# A nanobody against Rhizopus nitrogen permease regulator 2

The target, nitrogen permease regulator 2 from Rhizopus, possibly a single domain of it: MEFHGFPRIHSIFYAVFDIIKGTVVKHQVPEGSITPQTHNSSCISETDPQHGKTLIDFEAISEYIIPKKQLYKRLVTLCTNGYKVMGCPVVLNDHERYRHFRNEFRFNLCFVFEQDAETSSYEAVVRKLSRVLEGLEV

The starting binder, a 117-residue nanobody: QVQLQESGGGLVQAGGSLRLSCAASGSPISELQMGWYRQAPGKQRELVAVIRDGETKYADSVKGRFTISRDNAKNTVYLQMDSLRPEDTAVYYCNAQRLRFLPGFYWGQGTQVTVSS

The predicted pose of the binder on its target:
Amino acid sequence: MEFHGFPRIHSIFYAVFDIIKGTVVKHQVPEGSITPQTHNSSCISETDPQHGKTLIDFEAISEYIIPKKQLYKRLVTLCTNGYKVMGCPVVLNDHERYRHFRNEFRFNLCFVFEQDAETSSYEAVVRKLSRVLEGLEV
Amino acid sequence: QVQLQESGGGLVQAGGSLRLSCAASGSPISELQMGWYRQAPGKQRELVAVIRDGETKYADSVKGRFTISRDNAKNTVYLQMDSLRPEDTAVYYCNAQRLRFLPGFYWGQGTQVTVSS
Repeated sequence: MEFHGFPRIHSIFYAVFDIIKGTVVKHQVPEGSITPQTHNSSCISETDPQHGKTLIDFEAISEYIIPKKQLYKRLVTLCTNGYKVMGCPVVLNDHERYRHFRNEFRFNLCFVFEQDAETSSYEAVVRKLSRVLEGLEV
Repeated sequence: QVQLQESGGGLVQAGGSLRLSCAASGSPISELQMGWYRQAPGKQRELVAVIRDGETKYADSVKGRFTISRDNAKNTVYLQMDSLRPEDTAVYYCNAQRLRFLPGFYWGQGTQVTVSS
């Protein structure tokens, strides 16, 4: 559903850095919109008529979505494959319980629009949502 | 919440073997990502091995020599360390990560492994 002044959201995806698999899309709506399900438990995806139709090439942009440094807490907007991807990458540092070690958890909750969409109205929302997620106790 | 207790460290000759244990309480390890990390003096903590739902990953420096495993009934994770080298000398830490949208992290106190020439 599109409201006046707020362009349609084609997909929302949650990217994380996974210590086993590297940068991955952990959740996506609609399913299959950003990455196909390729695990053997993904047989349901093969029955979907839209199977294999991803909006963007996630691998091509993953280093900007989950950056190694310096872009955290900054809004990232990029265009790829006729779409615009907007997100604010976050790094969480675990508050050390026993040994005063810090762990990192890197994530980005991203929104996908048509490339030519006027998305300035979403910038504040994306930044605020990222700050809210950063402040959640795990 | 989750508490972790390592054991099995000690002094061993190069080429020898040790088995580390990490007993967990507060949550079943079947619901957790479990791992071993190590920290040598003056160096940053580094991943040694991790296990989650039957998937494993090892640091390149330990592949073929170290094996991570778990026993869900004993709620315990193991690190079998074979063909030990002096470079493996470090404090070894057990780590648990709770699998949620935003993860929780838990650490043990560490166990010293010293490999002599």

Residues are numbered sequentially along each chain, not by an antibody scheme. All structures and binding outcomes here are computed predictions, not measurements.

## The site

In the starting model, the binder's CDR2 meets a target segment running from Asp18 to Lys21. Binder Arg52 forms a salt bridge with Asp18, Lys57 hydrogen-bonds to the backbone of Ile19, and Val50 lies against Ile19 and Ile20.

CDR3 covers a largely hydrophobic surface. Binder Phe101 rests on target Tyr14, His27 and Leu133, and binder Leu102 on target Phe105, Phe107 and Leu136. Binder Phe105 and several framework residues reach the target loop around Asn103. Each design is compared with the baseline, the best design up to that point.

## The aromatic residue at binder position 101

The first design, R52Q/F101W, is a predicted regression from the baseline. Binder Gln52 only grazes target Asp18 and Ile20, so the salt bridge is gone, although binder Gln33 picks up a hydrogen bond to Asp18. Binder Trp101 keeps the backbone hydrogen bond to target Tyr14 but loses Leu133, and binder Leu47 and Val50 come off target Ile19. Either edit could be responsible.

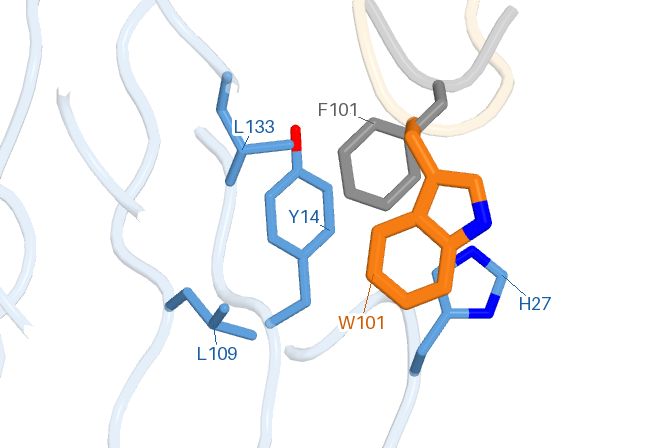
F101W beside target Tyr14, His27, Leu109 and Leu133, with the old side chain in gray, the new one in orange and target residues in blue. Only one of the repeated predictions is pictured each time, with dashes for its possible hydrogen bonds; only those that persist from model to model count as bonds in the text.

For the F101W/P103M variant, predicted binding weakens sharply. The model cannot place the binder with confidence, so there are no new contacts to read. Binder Pro103 sits against target Phe105 in the baseline, and its ring may also help shape CDR3, but the two edits cannot be separated.

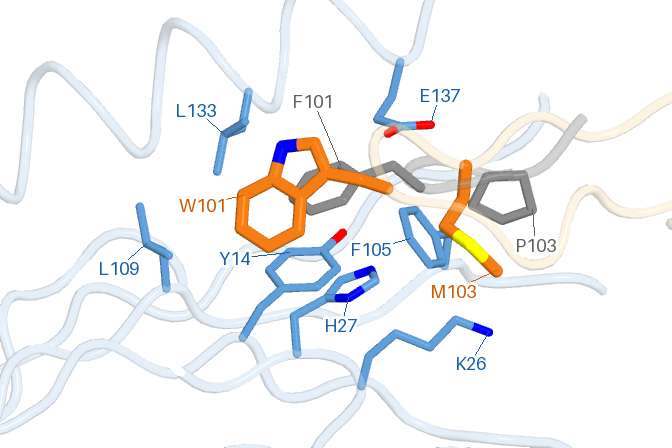
F101W/P103M with target Tyr14, His27, Phe105 and Leu133.

Our model suggests that F101Y/Y106F hinders recognition of the target. Binder residue 106 makes no stable contact in either form. Binder Tyr101 retains the backbone hydrogen bond and the contact with target His27, but no longer lies against Tyr14 or Leu133. The added hydroxyl may be awkward on this nonpolar surface.

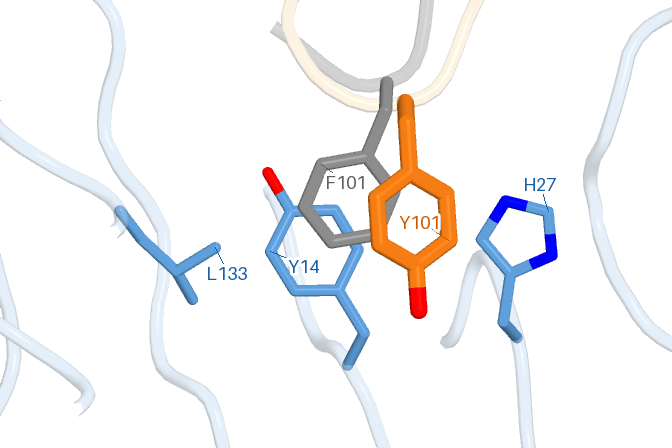
F101Y with target Tyr14, His27 and Leu133.

## The target loop around Asn103

G104I/F105D is a predicted improvement on the baseline. Binder Phe105 lay against target Asn103 and Phe105, whereas the new aspartate hydrogen-bonds to Asn103. The pose shifts, bringing binder Tyr37 onto Asn103, while binder Arg45 loses its hydrogen bond to the backbone of target Arg102 and binder Tyr93 leaves target Phe101.

A carboxylate is a natural partner for an asparagine amide, which may explain the gain. Binder Ile104 has no lasting target contact, but replacing a glycine could reshape the loop. Both edits are carried forward.

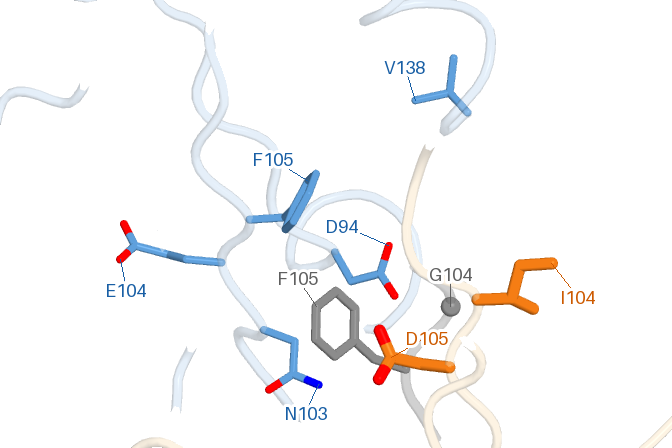
G104I/F105D with target Asp94, Asn103, Phe105 and Val138.

## CDR2 and the segment from Asp18 to Lys21

With Q33T/R52Q, predicted binding weakens. Binder Gln33 only brushed target Ile19 and Ile20, and threonine makes no stable contact. Binder Gln52 again gives up the salt bridge to Asp18 and most of the contact with Ile20. Arginine's charge and long aliphatic stem seem worth the cost of sitting near target Lys21.

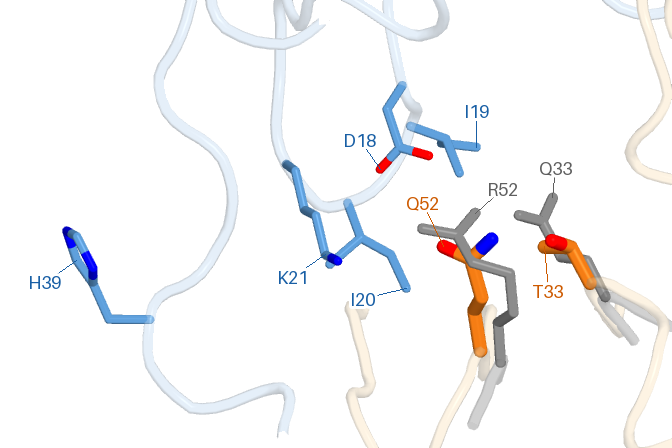
Q33T/R52Q with target Asp18, Ile19, Ile20 and Lys21.

The model suggests that R52S/N95S also hinders recognition. Binder Ser52 is short and neutral, and loses target Asp18, while Ser95 loses a marginal contact with target Asn103. Binder Leu99 and Arg100 gain contacts, but Leu102 leaves target Phe105 and Asp105 loses its hydrogen bond to Asn103. The cost may therefore be spread over both CDR2 and CDR3.

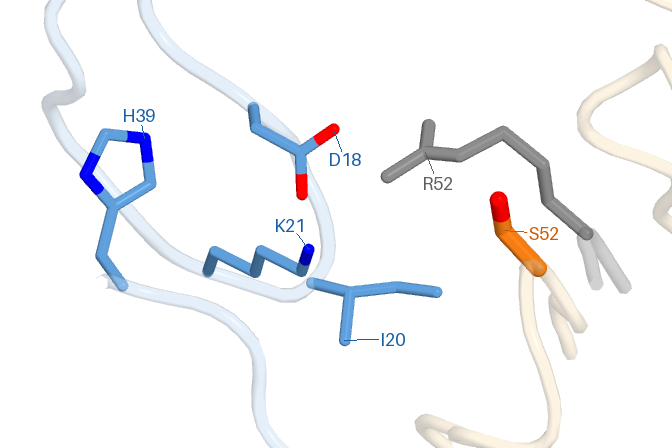
R52S with target Asp18, Ile20 and Lys21.

K57R/L102N is a predicted step down from the baseline. Binder Arg57 does what the lysine did, bonding to the backbone of target Ile19 and resting on Ile20. The likelier cause is binder Asn102, which abandons target Phe105 and Phe107 for Glu137. A small polar amide is a poor substitute for leucine against aromatic rings.

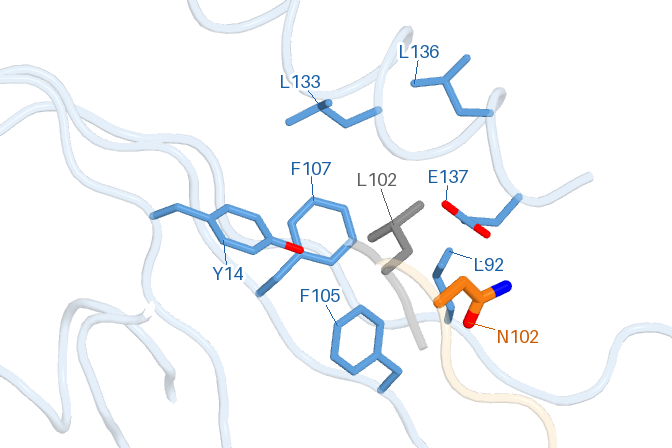
L102N with target Phe105, Phe107 and Glu137.

## CDR3 across the hydrophobic surface and its rim

For L99F/P103L, the computed strength of binding falls. Binder Leu99 only skimmed target Lys26, whereas phenylalanine lies against Val16, Lys26 and Phe105. Binder Leu103 keeps the contact with target Phe105 and adds a backbone hydrogen bond to Arg102. These gains do not explain the result, though losing proline's restraint on the loop might.

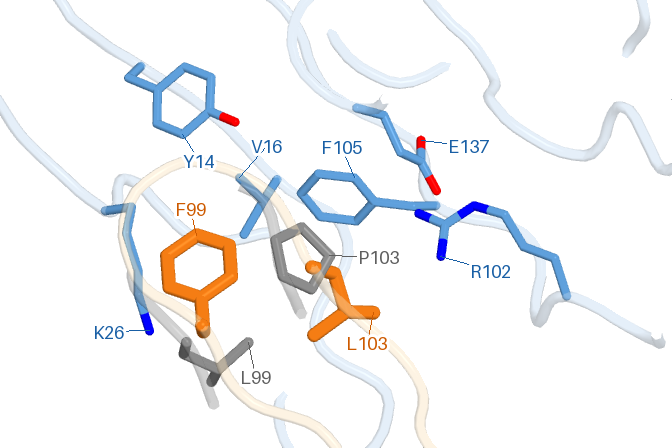
L99F/P103L with target Val16, Lys26, Arg102 and Phe105.

Our model suggests that R100W/L102H impairs recognition. Binder Arg100 made a backbone hydrogen bond to target Lys26, and the tryptophan finds no stable contact. Binder His102 keeps target Phe105 but exchanges Phe107 for Leu136. A polar ring probably fits here less well than leucine, although both edits give something up.

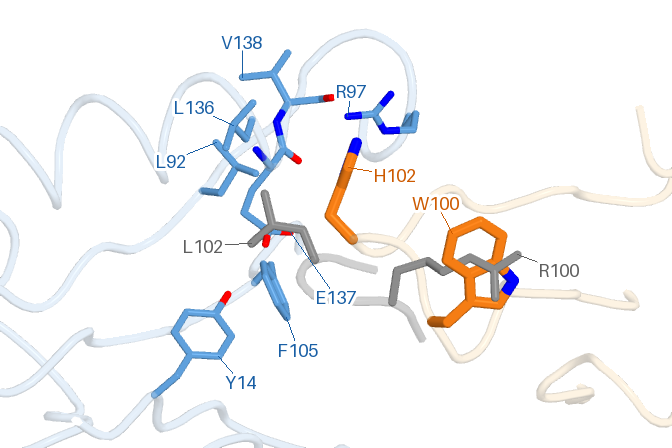
R100W/L102H with target Tyr14, Leu92, Phe105 and Leu136.

L99A/D105L is predicted to fall far below the baseline. Binder Ala99, like the leucine before it, hardly reaches target Lys26. Binder Leu105 cannot accept the hydrogen bond from target Asn103 and lies against Tyr98 instead. That lost polar contact is the more evident explanation.

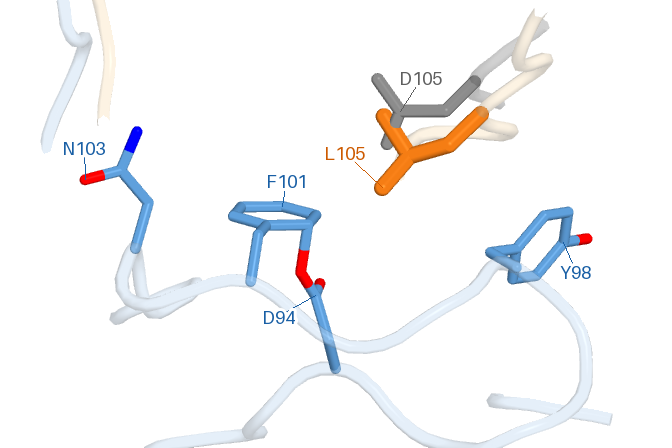
D105L with target Asp94, Tyr98, Phe101 and Asn103.

With R52Y/L102Y, expected binding drops steeply. Binder Tyr102 keeps target Phe105 and Phe107, adds Leu92, Leu133, Leu136 and Glu137, and hydrogen-bonds to the backbone of Leu133 and Glu134. Binder Tyr52, however, loses the Asp18 salt bridge and scarcely meets Ile20. Either that loss outweighs the broader contact, or the bulky ring at 102 has a cost that the contacts do not show.

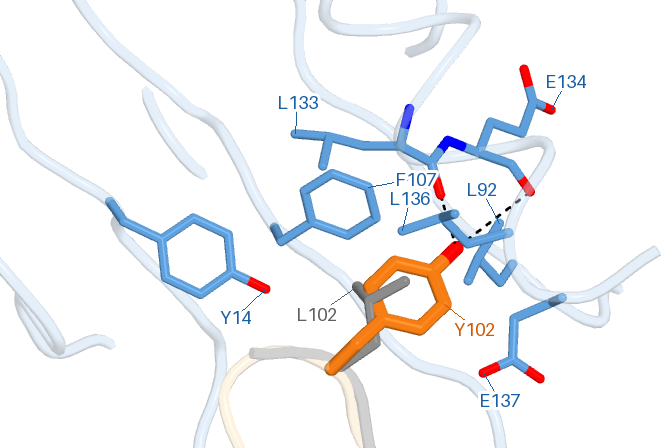
L102Y with target Leu92, Phe107, Leu133, Glu134 and Leu136.

The model suggests that L102I/D105E enhances recognition. Binder Ile102 holds target Phe105 and Phe107 and also reaches Leu92 and Glu137. Binder Glu105, one methylene longer than aspartate, lies along target Asn103 and hydrogen-bonds to both its side chain and its backbone. Each edit keeps the existing chemistry and appears to refine the fit, so neither can take sole credit. Both enter the baseline.

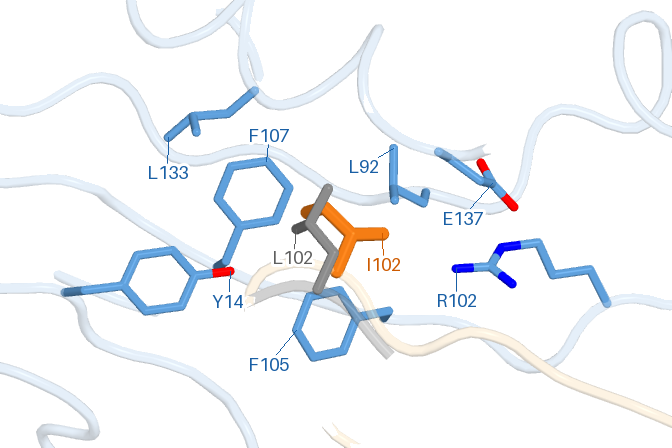
L102I with target Leu92, Phe105, Phe107 and Glu137.

## Charged neighbours and the nonpolar centre

R52E/F101N is a large predicted regression. Binder Glu52 places a negative charge beside target Asp18, turning attraction into likely repulsion, and the baseline's salt bridge between binder Glu55 and target Lys21 also disappears. Binder Asn101 keeps the backbone bond to target Tyr14 and hydrogen-bonds to His27, but gives up the ring's nonpolar contacts. Binder Gln33 finds Asp18 again, apparently without making up the difference.

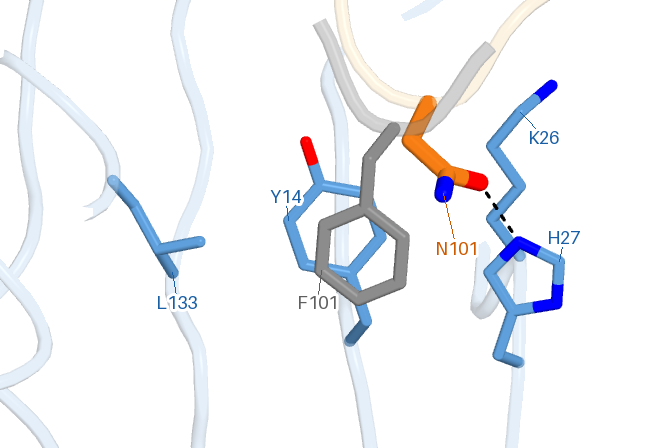
F101N with target Tyr14, His27 and Leu133.

For the L99Q/F101W variant, predicted binding strengthens. Binder Gln99 turns a glancing contact with target Lys26 into a hydrogen bond, a good use of an amide beside a lysine. Binder Trp101 keeps the backbone bond and covers target Tyr14, His27 and, this time, Leu133. Binder Arg52 is no longer close to target Lys21, and Ile102 leaves Glu137.

Both edits are carried forward. Tryptophan fared badly alongside other edits earlier, so its effect may depend on context, or the glutamine may supply the gain.

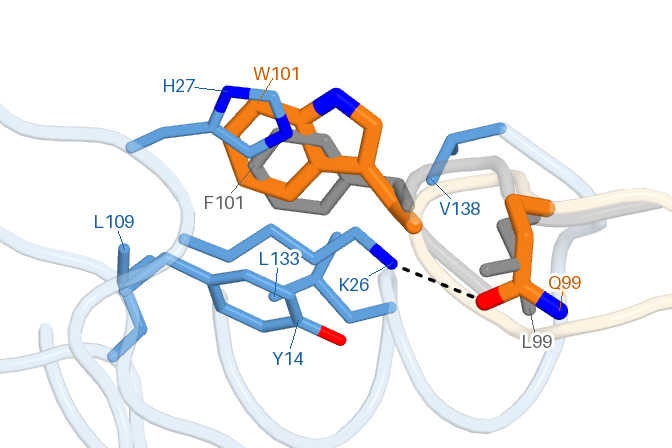
L99Q/F101W with target Tyr14, Lys26, His27 and Leu133.

Our model suggests that R100V/E105Y hinders recognition. Binder residue 100 is only marginally in contact before and after. In the current baseline, binder Glu105 forms a salt bridge with target Arg102 as well as its hydrogen bonds to Asn103. Tyrosine merely rests against Asn103, and binder Pro103 loses a backbone hydrogen bond to Arg102. Dismantling this polar network probably accounts for the decline.

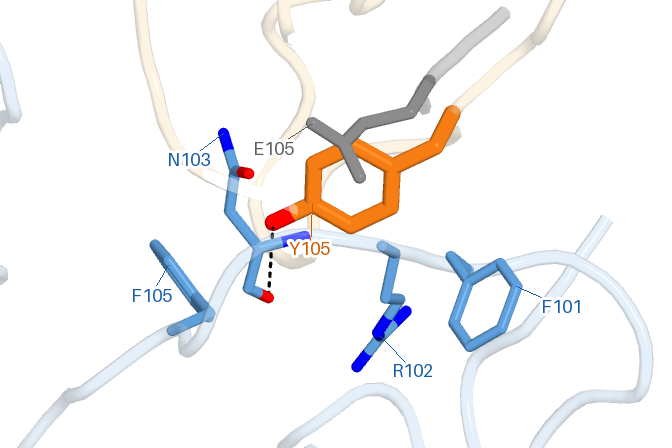
E105Y with target Phe101, Arg102, Asn103 and Phe105.

T56P/I102A is predicted to be far worse than the baseline, and the model finds no reliable placement for the binder. Alanine is too small to replace binder Ile102 against target Leu92, Phe105, Phe107 and Leu133. Binder Thr56 only grazed target Ile20, but a proline there could distort CDR2, so both edits remain suspect.

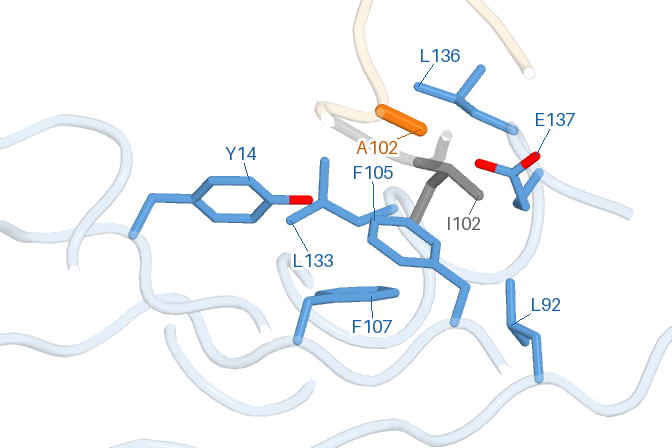
I102A with target Leu92, Phe105, Phe107 and Leu133.

## The final complex

The best design is the one that added L99Q/F101W. Relative to the start it carries L99Q/F101W/L102I/G104I/F105E, all in CDR3. Its predicted binding is far better than the starting nanobody's, and its interface is modelled with confidence.

Its sequence: QVQLQESGGGLVQAGGSLRLSCAASGSPISELQMGWYRQAPGKQRELVAVIRDGETKYADSVKGRFTISRDNAKNTVYLQMDSLRPEDTAVYYCNAQRQRWIPIEYWGQGTQVTVSS

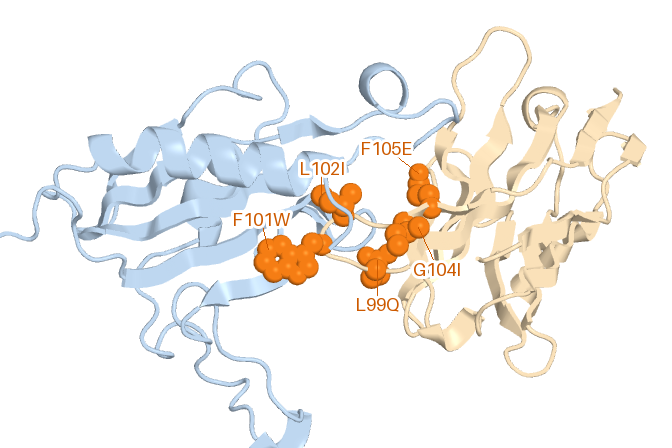
The whole final complex, with the target in pale blue, the binder in pale orange and side chains that differ from the start as orange spheres.

## What this target wants from a binder

Because edits came in pairs, these preferences are inferred from patterns. At the centre, the predictions favor phenylalanine or tryptophan at binder position 101, covering target Tyr14, His27 and Leu133. Next to it they favor a branched aliphatic residue at 102, with isoleucine in the best design, against target Leu92, Phe105 and Phe107.

Around that centre they favor complementary polar groups: arginine at binder 52 for target Asp18, glutamine at 99 for Lys26, and a carboxylate at 105, preferably glutamate, for Arg102 and Asn103. Binder Glu55 pairs with target Lys21, while Leu47 and Val50 rest on Ile19 and Lys57 bonds to its backbone. Binder Tyr37 and Trp107 support the contact with target Asn103.

The predictions disfavor replacing binder Arg52 or Pro103, putting small or polar side chains at 101 or 102, and using a hydrophobic or aromatic residue at 105. Extra bulk that simply touches more of the target does not reliably improve predicted binding.